Designing a minibinder against a GIY-YIG domain protein

The surface this binder covers is largely helical. It runs along the target's N-terminal helix and across to a second helix and a loop near the C-terminus, presenting leucine, valine and tryptophan side chains with charged and polar groups among them. The target is a GIY-YIG domain-containing protein from Gammaproteobacteria, and the binder is a helical protein of 76 residues.

Target sequence: MKSALLEELVGAVEHTASLSKDWFIQNSSGIDRTVFFERNGLGDNGTGAVYAYFDTEGTCLYVGQTGRRVKARLHDKTSPHKDKGWWEQWSEMRFVQEPEESSRLLLEMLLIQAYKPSHNSKPKPIDLPLWLQS

Starting binder: MIKELEKKVRKKVEKMSEKEIEKLAKKAIKKARKSKVNDWSSIKKLFLDLFIAYQILAEYLGPPPYSEIFARFFGR

Backbone model:
């Protein structure tokens, strides 16, 4: 009985993750790979984003977040992603600005749960800060 | 911050019967599973309600090693 209730909780979290995926698709900015590498392809963005990379079939390869500007973190020659096997497979990336760290980490984790990308690292722990009170 | 939330949850659970705890968790689960909200603030609220339900159940049942989903979200 009690283990069944905990399984229902897991299912509810999975549903919440699915809602976050639907929200992300509707609210993120999409950038083609060719535009991404152009000098100003990403434009000038604020700091703090959650992002995802997709192959030509629309399969999610990787989900991440950064507290830095998207261009500085992802476009730089020193980007930690460029040495990954998936880096040559993606055709579109999508991102949404989120300056608040706890909200960013939550969205990242929910998207990882919803997309189940094959190339992700472990997510950071989430503190439950004041942002959950508004 | 998580430690303060856990402390609040423990105080609340100490005052609740087993039936009240299960009812609270079932209510949060039912609300979330039926929800079709599409804005980020509402989605965060759903997750908070589920996290609170999880914490109440964990305080009552002992630490649950069983779900990688919650382990990922809480980082323990």
């Amino acid at each position: 009985m009690k283990s069944a209730l905990l399984e229902e909780l897991v299912g509810a979290v999975e549903h919440t993750a699915s809602l976050s995926k639907d929200w992300f698709i509707q609210n993120s900015s999409g950038i083609d790979r060719t535009v991404f590498f152009e000098r100003n392809g990403l434009g000038d963005n604020g700091t703090g984003a959650v992002y995802a990379y997709f192959d030509t079939e629309g399969t999610c390869l990787y989900v991440g977040q950064t507290g830095r500007r998207v261009k500085a973190r992802l476009h730089d020659k020193t980007s930690p992603h460029k040495d990954k096997g998936w880096w040559e497979q993606w055709s579109e990336m999508r991102f949404v600005q989120e300056p608040e760290e706890s909200s960013r980490l939550l969205l990242e984790m929910l998207l990882i749960q919803a997309y189940k990308p094959s190339h992700n690292s472990k997510p950071k722990p989430i503190d439950l800060p004041l942002w959950l009170q508004s | 911050m998580i430690k303060e939330l856990e402390k609040k949850v423990r105080k609340k659970v100490e005052k609740m019967s087993e039936k009240e705890i299960e009812k609270l968790a079932k209510k949060a689960i039912k609300k979330a599973r039926k929800s079709k909200v599409n804005d980020w603030s509402s989605i965060k609220k759903l997750f908070l309600d589920l996290f609170i339900a999880y914490q109440i159940l964990a305080e009552y049942l002992g630490p649950p090693p069983y779900s990688e989903i919650f382990a990922r979200f809480f980082g323990r």

Every structure and every change in binding here comes from computation, not measurement. Each mutant is made from, and compared with, the parent sequence, meaning the best design so far. Replacements always refer to the binder.

We begin with F51W, which is predicted to make the binder's hold on the target neither tighter nor looser. F51 lies in the binder's third helix without any lasting contact with the target, and the larger tryptophan finds none either. Elsewhere, binder F70 loses touch with target V13. Extra aromatic surface probably offers little unless it meets something, and the parent stays.

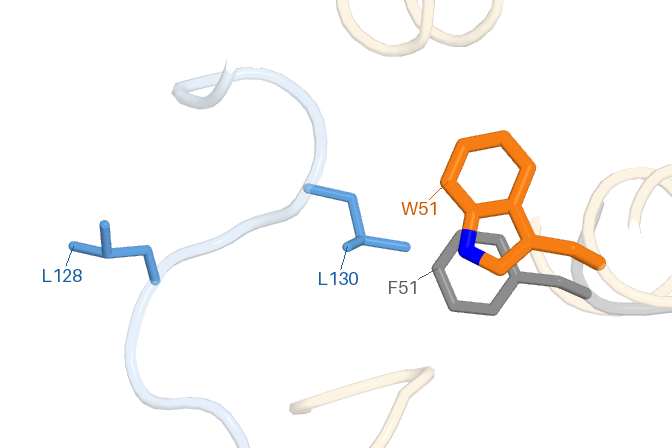
F51W near target L128 and L130, with the old side chain in gray, the new one in orange and the target's residues in blue. Throughout, dashed lines are the polar contacts of just the one model drawn; only those that persist from model to model count as bonds in the text.

The predicted effect of R33Q on binding, judged against the parent sequence, is neutral. In the second helix, arginine rests against target A12, and glutamine does the same. An alanine offers no partner for a charge, which may be why removing the charge matters so little. We keep R33.

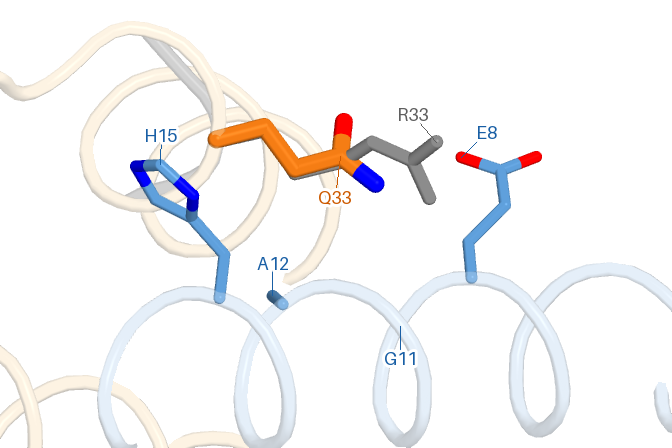
R33Q beside target E8, G11, A12 and H15.

Under F51M/Y54F/F70A/F73M, the computed affinity hardly moves, although the binder shifts on the target. In the third helix, M51 reaches target P129, and F54 lies against target L9 and W131, where the tyrosine only brushed L9. In the fourth, A70 gives up the phenylalanine's contacts with target L9 and V13. M73 touches V13 but loses target L106, M109 and I126, including a backbone hydrogen bond to I126. Gains and losses may cancel, but we cannot separate the four replacements, and none is kept.

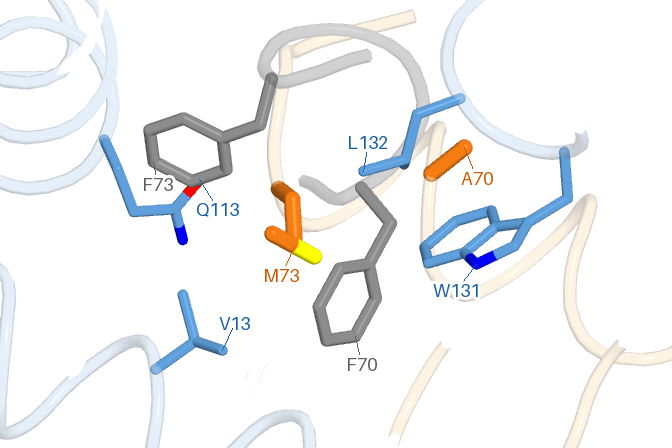
F73M and F70A with target V13, Q113, W131 and L132, the old binder laid onto the new pose.

Honestly, the R33A mutant looks like a wash in the prediction. Even alanine preserves the contact with target A12, while binder I69 loses target V13. Together with the glutamine result, this suggests that the long arginine side chain contributes little. The parent is unchanged.

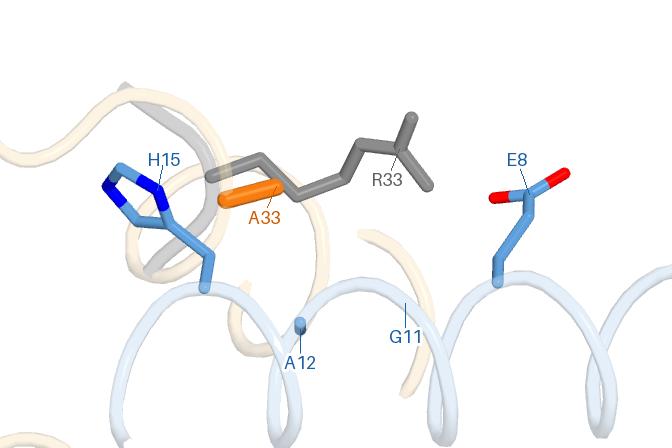
R33A beside target E8, G11, A12 and H15.

Under F70P, the interface is expected to become neither stronger nor weaker. The fourth-helix phenylalanine covers target L9 and V13, whereas proline keeps no regular contact. Elsewhere, binder W40 gains a hydrogen bond to target E98. Proline usually disturbs a helix, so the tolerance is surprising, and it suggests that F70 is dispensable in this parent. The proline is not adopted.

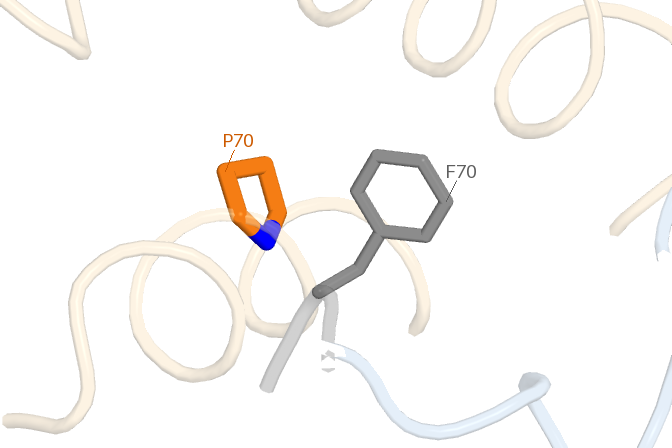
F70P, with the old binder laid onto the new pose and no target residue close enough to draw.

Next is L57A, and the predicted hold on the target is tighter. Leucine in the third helix presses against target L5 and L6, while alanine only grazes target M1, L6 and L9. The second helix also adjusts. Binder A25 gains target L9, I29 gains A12, and A32 takes over from S35 the backbone hydrogen bond to target H15, while K26 and R33 lose their contacts with L5 and A12. A plausible reading is that removing bulk lets the binder settle better along the target's N-terminal helix. L57A enters the parent sequence.

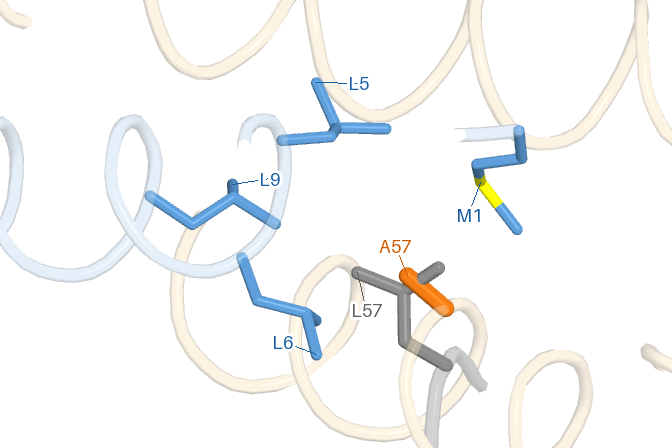
L57A facing target M1, L5, L6 and L9.

The computed effect of A25M on binding is a reduction. Alanine in the second helix fits against both target L5 and L9, but methionine retains only L5. Two recent gains also disappear: the contact of binder I29 with target A12, and the hydrogen bond from binder A32 to target H15, which returns to S35. The longer side chain seems to spoil the close fit, so A25 stays.

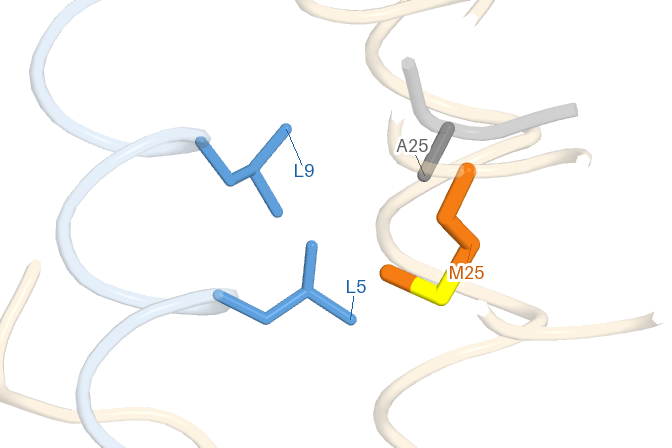
A25M against target L5 and L9.

Under R33Y, the predicted affinity moves upward. In the current parent, the arginine merely skims target E8, G11, A12 and H15. Tyrosine lies against A12 and H15 and hydrogen-bonds to the target backbone at G11 and A12, and binder V37 gains target D22. Glycine and alanine leave a helix surface shallow and its backbone accessible, which probably suits a flat ring tipped with a hydroxyl. Glutamine and alanine, tried in the earlier parent, made no such bonds. R33Y is carried forward.

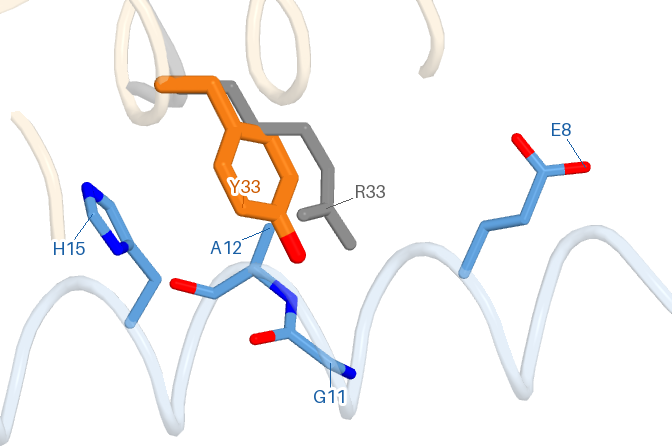
R33Y beside target E8, G11, A12 and H15.

The E4R mutant looks like a wash when modelled. Neither glutamate nor arginine at this first-helix position stays in touch with the target, so the reversed charge has no evident partner. Binder F73 picks up target I126, without a clear predicted benefit. We retain E4.

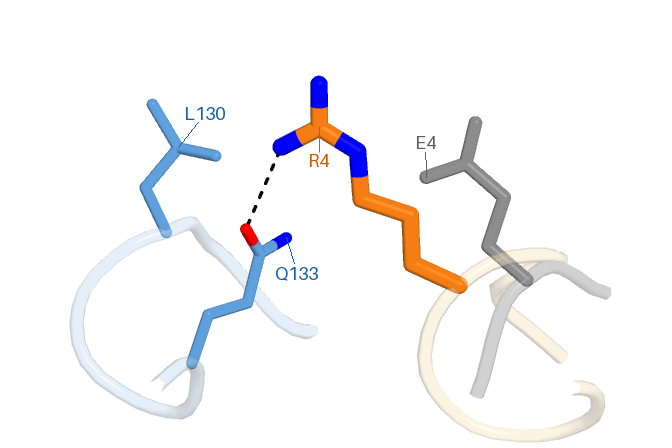
E4R near target L130 and Q133, the old binder laid onto the new pose.

With L5F, the modelled interface becomes neither stronger nor weaker. The binder's first-helix leucine only just reaches target L128, and phenylalanine makes fuller contact. Binder R72 also gains target I126 and a hydrogen bond to the backbone of target K124. These additions all involve the target's C-terminal loop, where extra contact may be worth little. The parent stands.

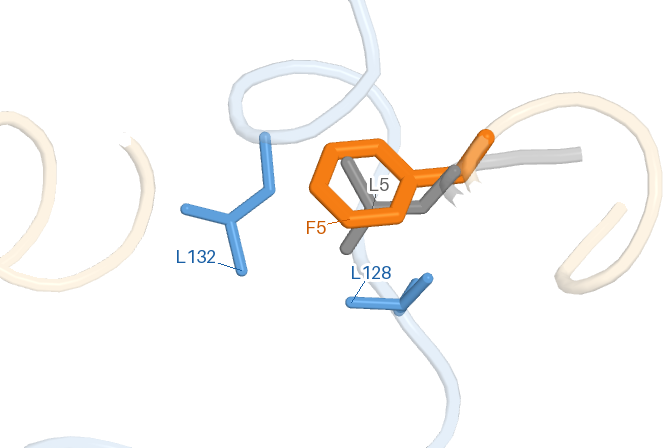
Binder L5F near target L128 and L132.

The replacement L48F leaves the predicted hold neither tighter nor looser. Leucine in the third helix touches target W131, and phenylalanine extends that to target L106, P129 and L132. The chemistry is well matched, yet once again more contact toward the target's C-terminus fails to improve the design. L48 remains.

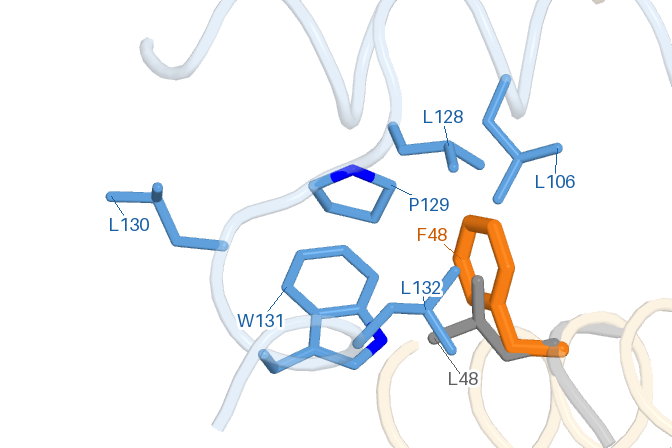
L48F among target L106, L128, P129, L130, W131 and L132.

Judged against the parent sequence, the expected effect of Y54M is a reduction in binding. The third-helix tyrosine now spans target L6, L9 and V10, while methionine holds only L9. Binder I69 also trades target E14 and Q113 for V10. A broad ring probably covers this nonpolar patch better than a narrow, flexible chain. The earlier neutral mutant containing Y54F fits that idea, though it does not isolate the position. We keep Y54.

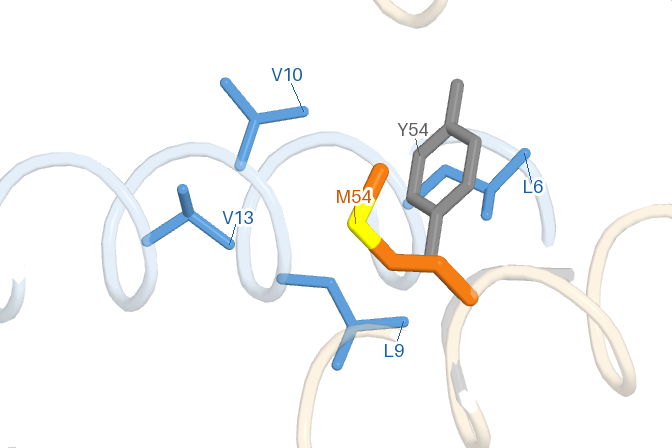
Y54M facing target L6, L9, V10 and V13.

Under I2M/K3D/K44E/I69R, the computed affinity moves upward. At the binder's N-terminus, M2 loses the isoleucine's contact with target L128, and position 3 stays clear of the target. In the third helix, E44 preserves the lysine's hydrogen bond to target S103 and its contact with L106. The most visible difference is in the fourth helix, where I69 touched target V13, E14 and Q113. R69 instead lies along V10 and E14 and forms salt bridges with E7 and E14. Binder P64 and F70 gain target L6, and F70 also gains E7, while Y54 loses V10. Pairing arginine with those glutamates is an attractive explanation, but no mutant tests it alone. All four replacements enter the parent.

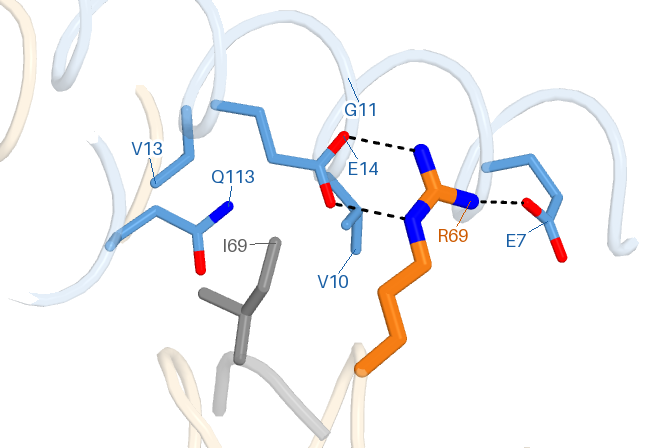
I69R with target E7, V10, G11, V13, E14 and Q113.

In the prediction, the V37P mutant looks like a wash. Valine, in the loop between the second and third helices, touches target L19, D22 and W23, and proline keeps only L19. Gains elsewhere, including binder F47 against target L110, may offset the loss, although binder R72 also approaches the like charge of target K116. V37 is retained.

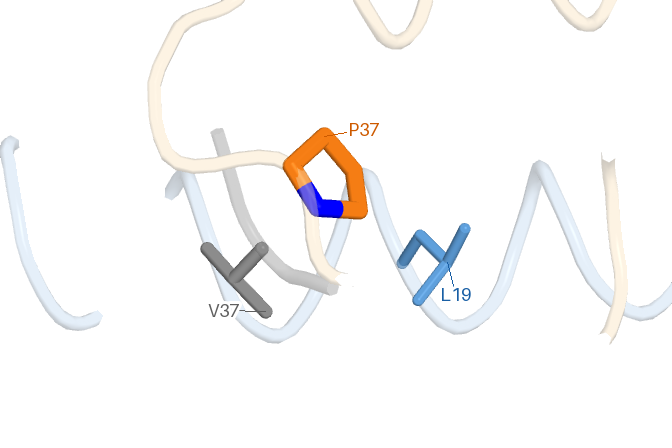
V37P beside target L19, the old binder laid onto the new pose.

Under S67R, the interface is predicted to become much weaker. Position 67 sits in the loop before the fourth helix, and neither serine nor arginine engages the target consistently, so its own contacts do not explain the drop. Elsewhere, a few nonpolar contacts form, but binder F70 loses target L6, and the salt bridges from binder K26 to target E8 and from binder R69 to target E14 break. The serine may help shape the loop that positions the fourth helix, and it stays.

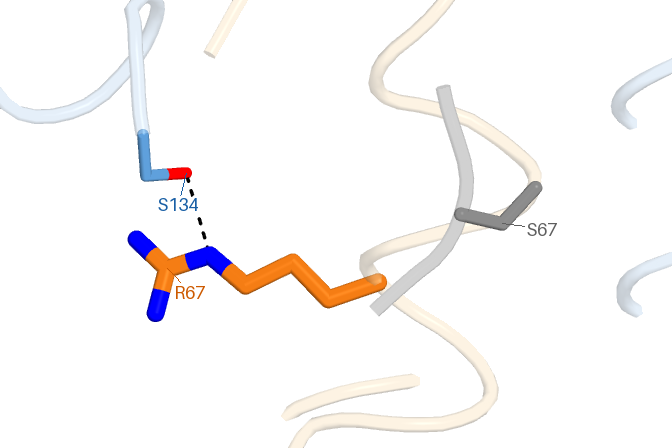
S67R near target S134, the old binder laid onto the new pose.

With I29W, the predicted hold on the target is far looser. Isoleucine in the second helix nestles against target E8, L9 and A12. With tryptophan, the binder cannot be placed reliably, so there are no new contacts to interpret. The large ring is probably too bulky for this close meeting of helices. We keep I29.

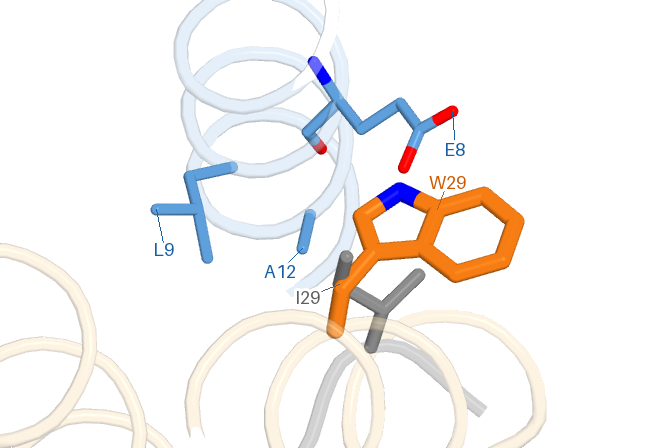
I29W near target E8, L9 and A12.

The modelled effect of D39S on binding is neutral. In the loop just before the third helix, aspartate and serine both make only glancing contact with target W23. The negative charge seems unimportant here, and the parent is unchanged.

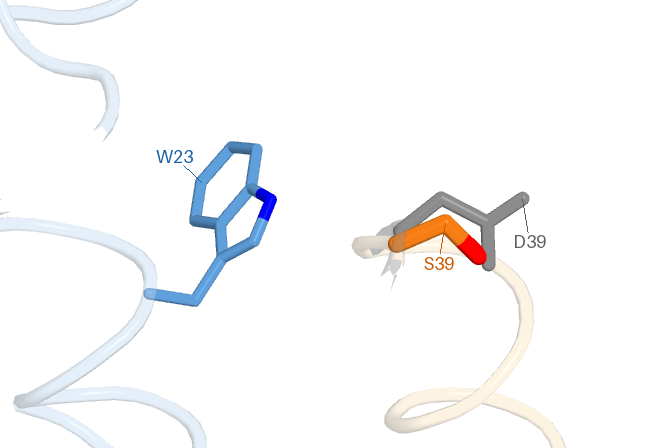
D39S beside target W23.

The best design overall therefore carries I2M/K3D/R33Y/K44E/L57A/I69R. It is predicted to bind far better than the starting design, and its interface is modelled with confidence.

Final binder: MMDELEKKVRKKVEKMSEKEIEKLAKKAIKKAYKSKVNDWSSIEKLFLDLFIAYQIAAEYLGPPPYSERFARFFGR

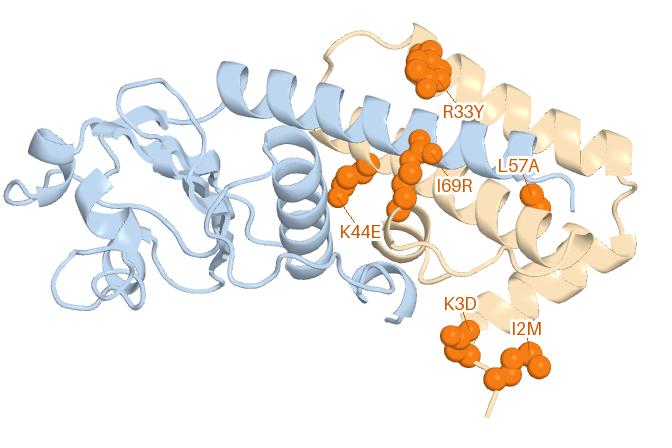
The whole final complex, with the target in pale blue, the binder in pale orange and the side chains that differ from the start as orange spheres.

What does this target want? The predictions favor a close fit along its N-terminal helix. That means small side chains at binder positions 25 and 57, facing the target's leucines, and a moderate aliphatic one at 29, against L9 and A12. They favor an aromatic ring at 54, over L6 and L9, and tyrosine at 33, where it can lie against H15 and reach the backbone at G11. The helix's acidic residues pair with binder K26 and R69, although arginine at 69 is supported only as part of a combined mutant.

Binder W40, I43, F47 and L50 supply a nonpolar core spanning target V13, L19, W23, L106 and L110, and F73 and F74 cover V10 and V13. Their importance is inferred from the models, since none was replaced on its own. Position 44 hydrogen-bonds to target S103 as either lysine or glutamate.

The predictions argue against added bulk at 25 and 29, methionine at 54, and arginine in place of the loop serine at 67. Larger aromatic side chains at 5, 48 and 51, toward the target's C-terminal region, bring no clear predicted gain, so the fit against the N-terminal helix deserves attention first.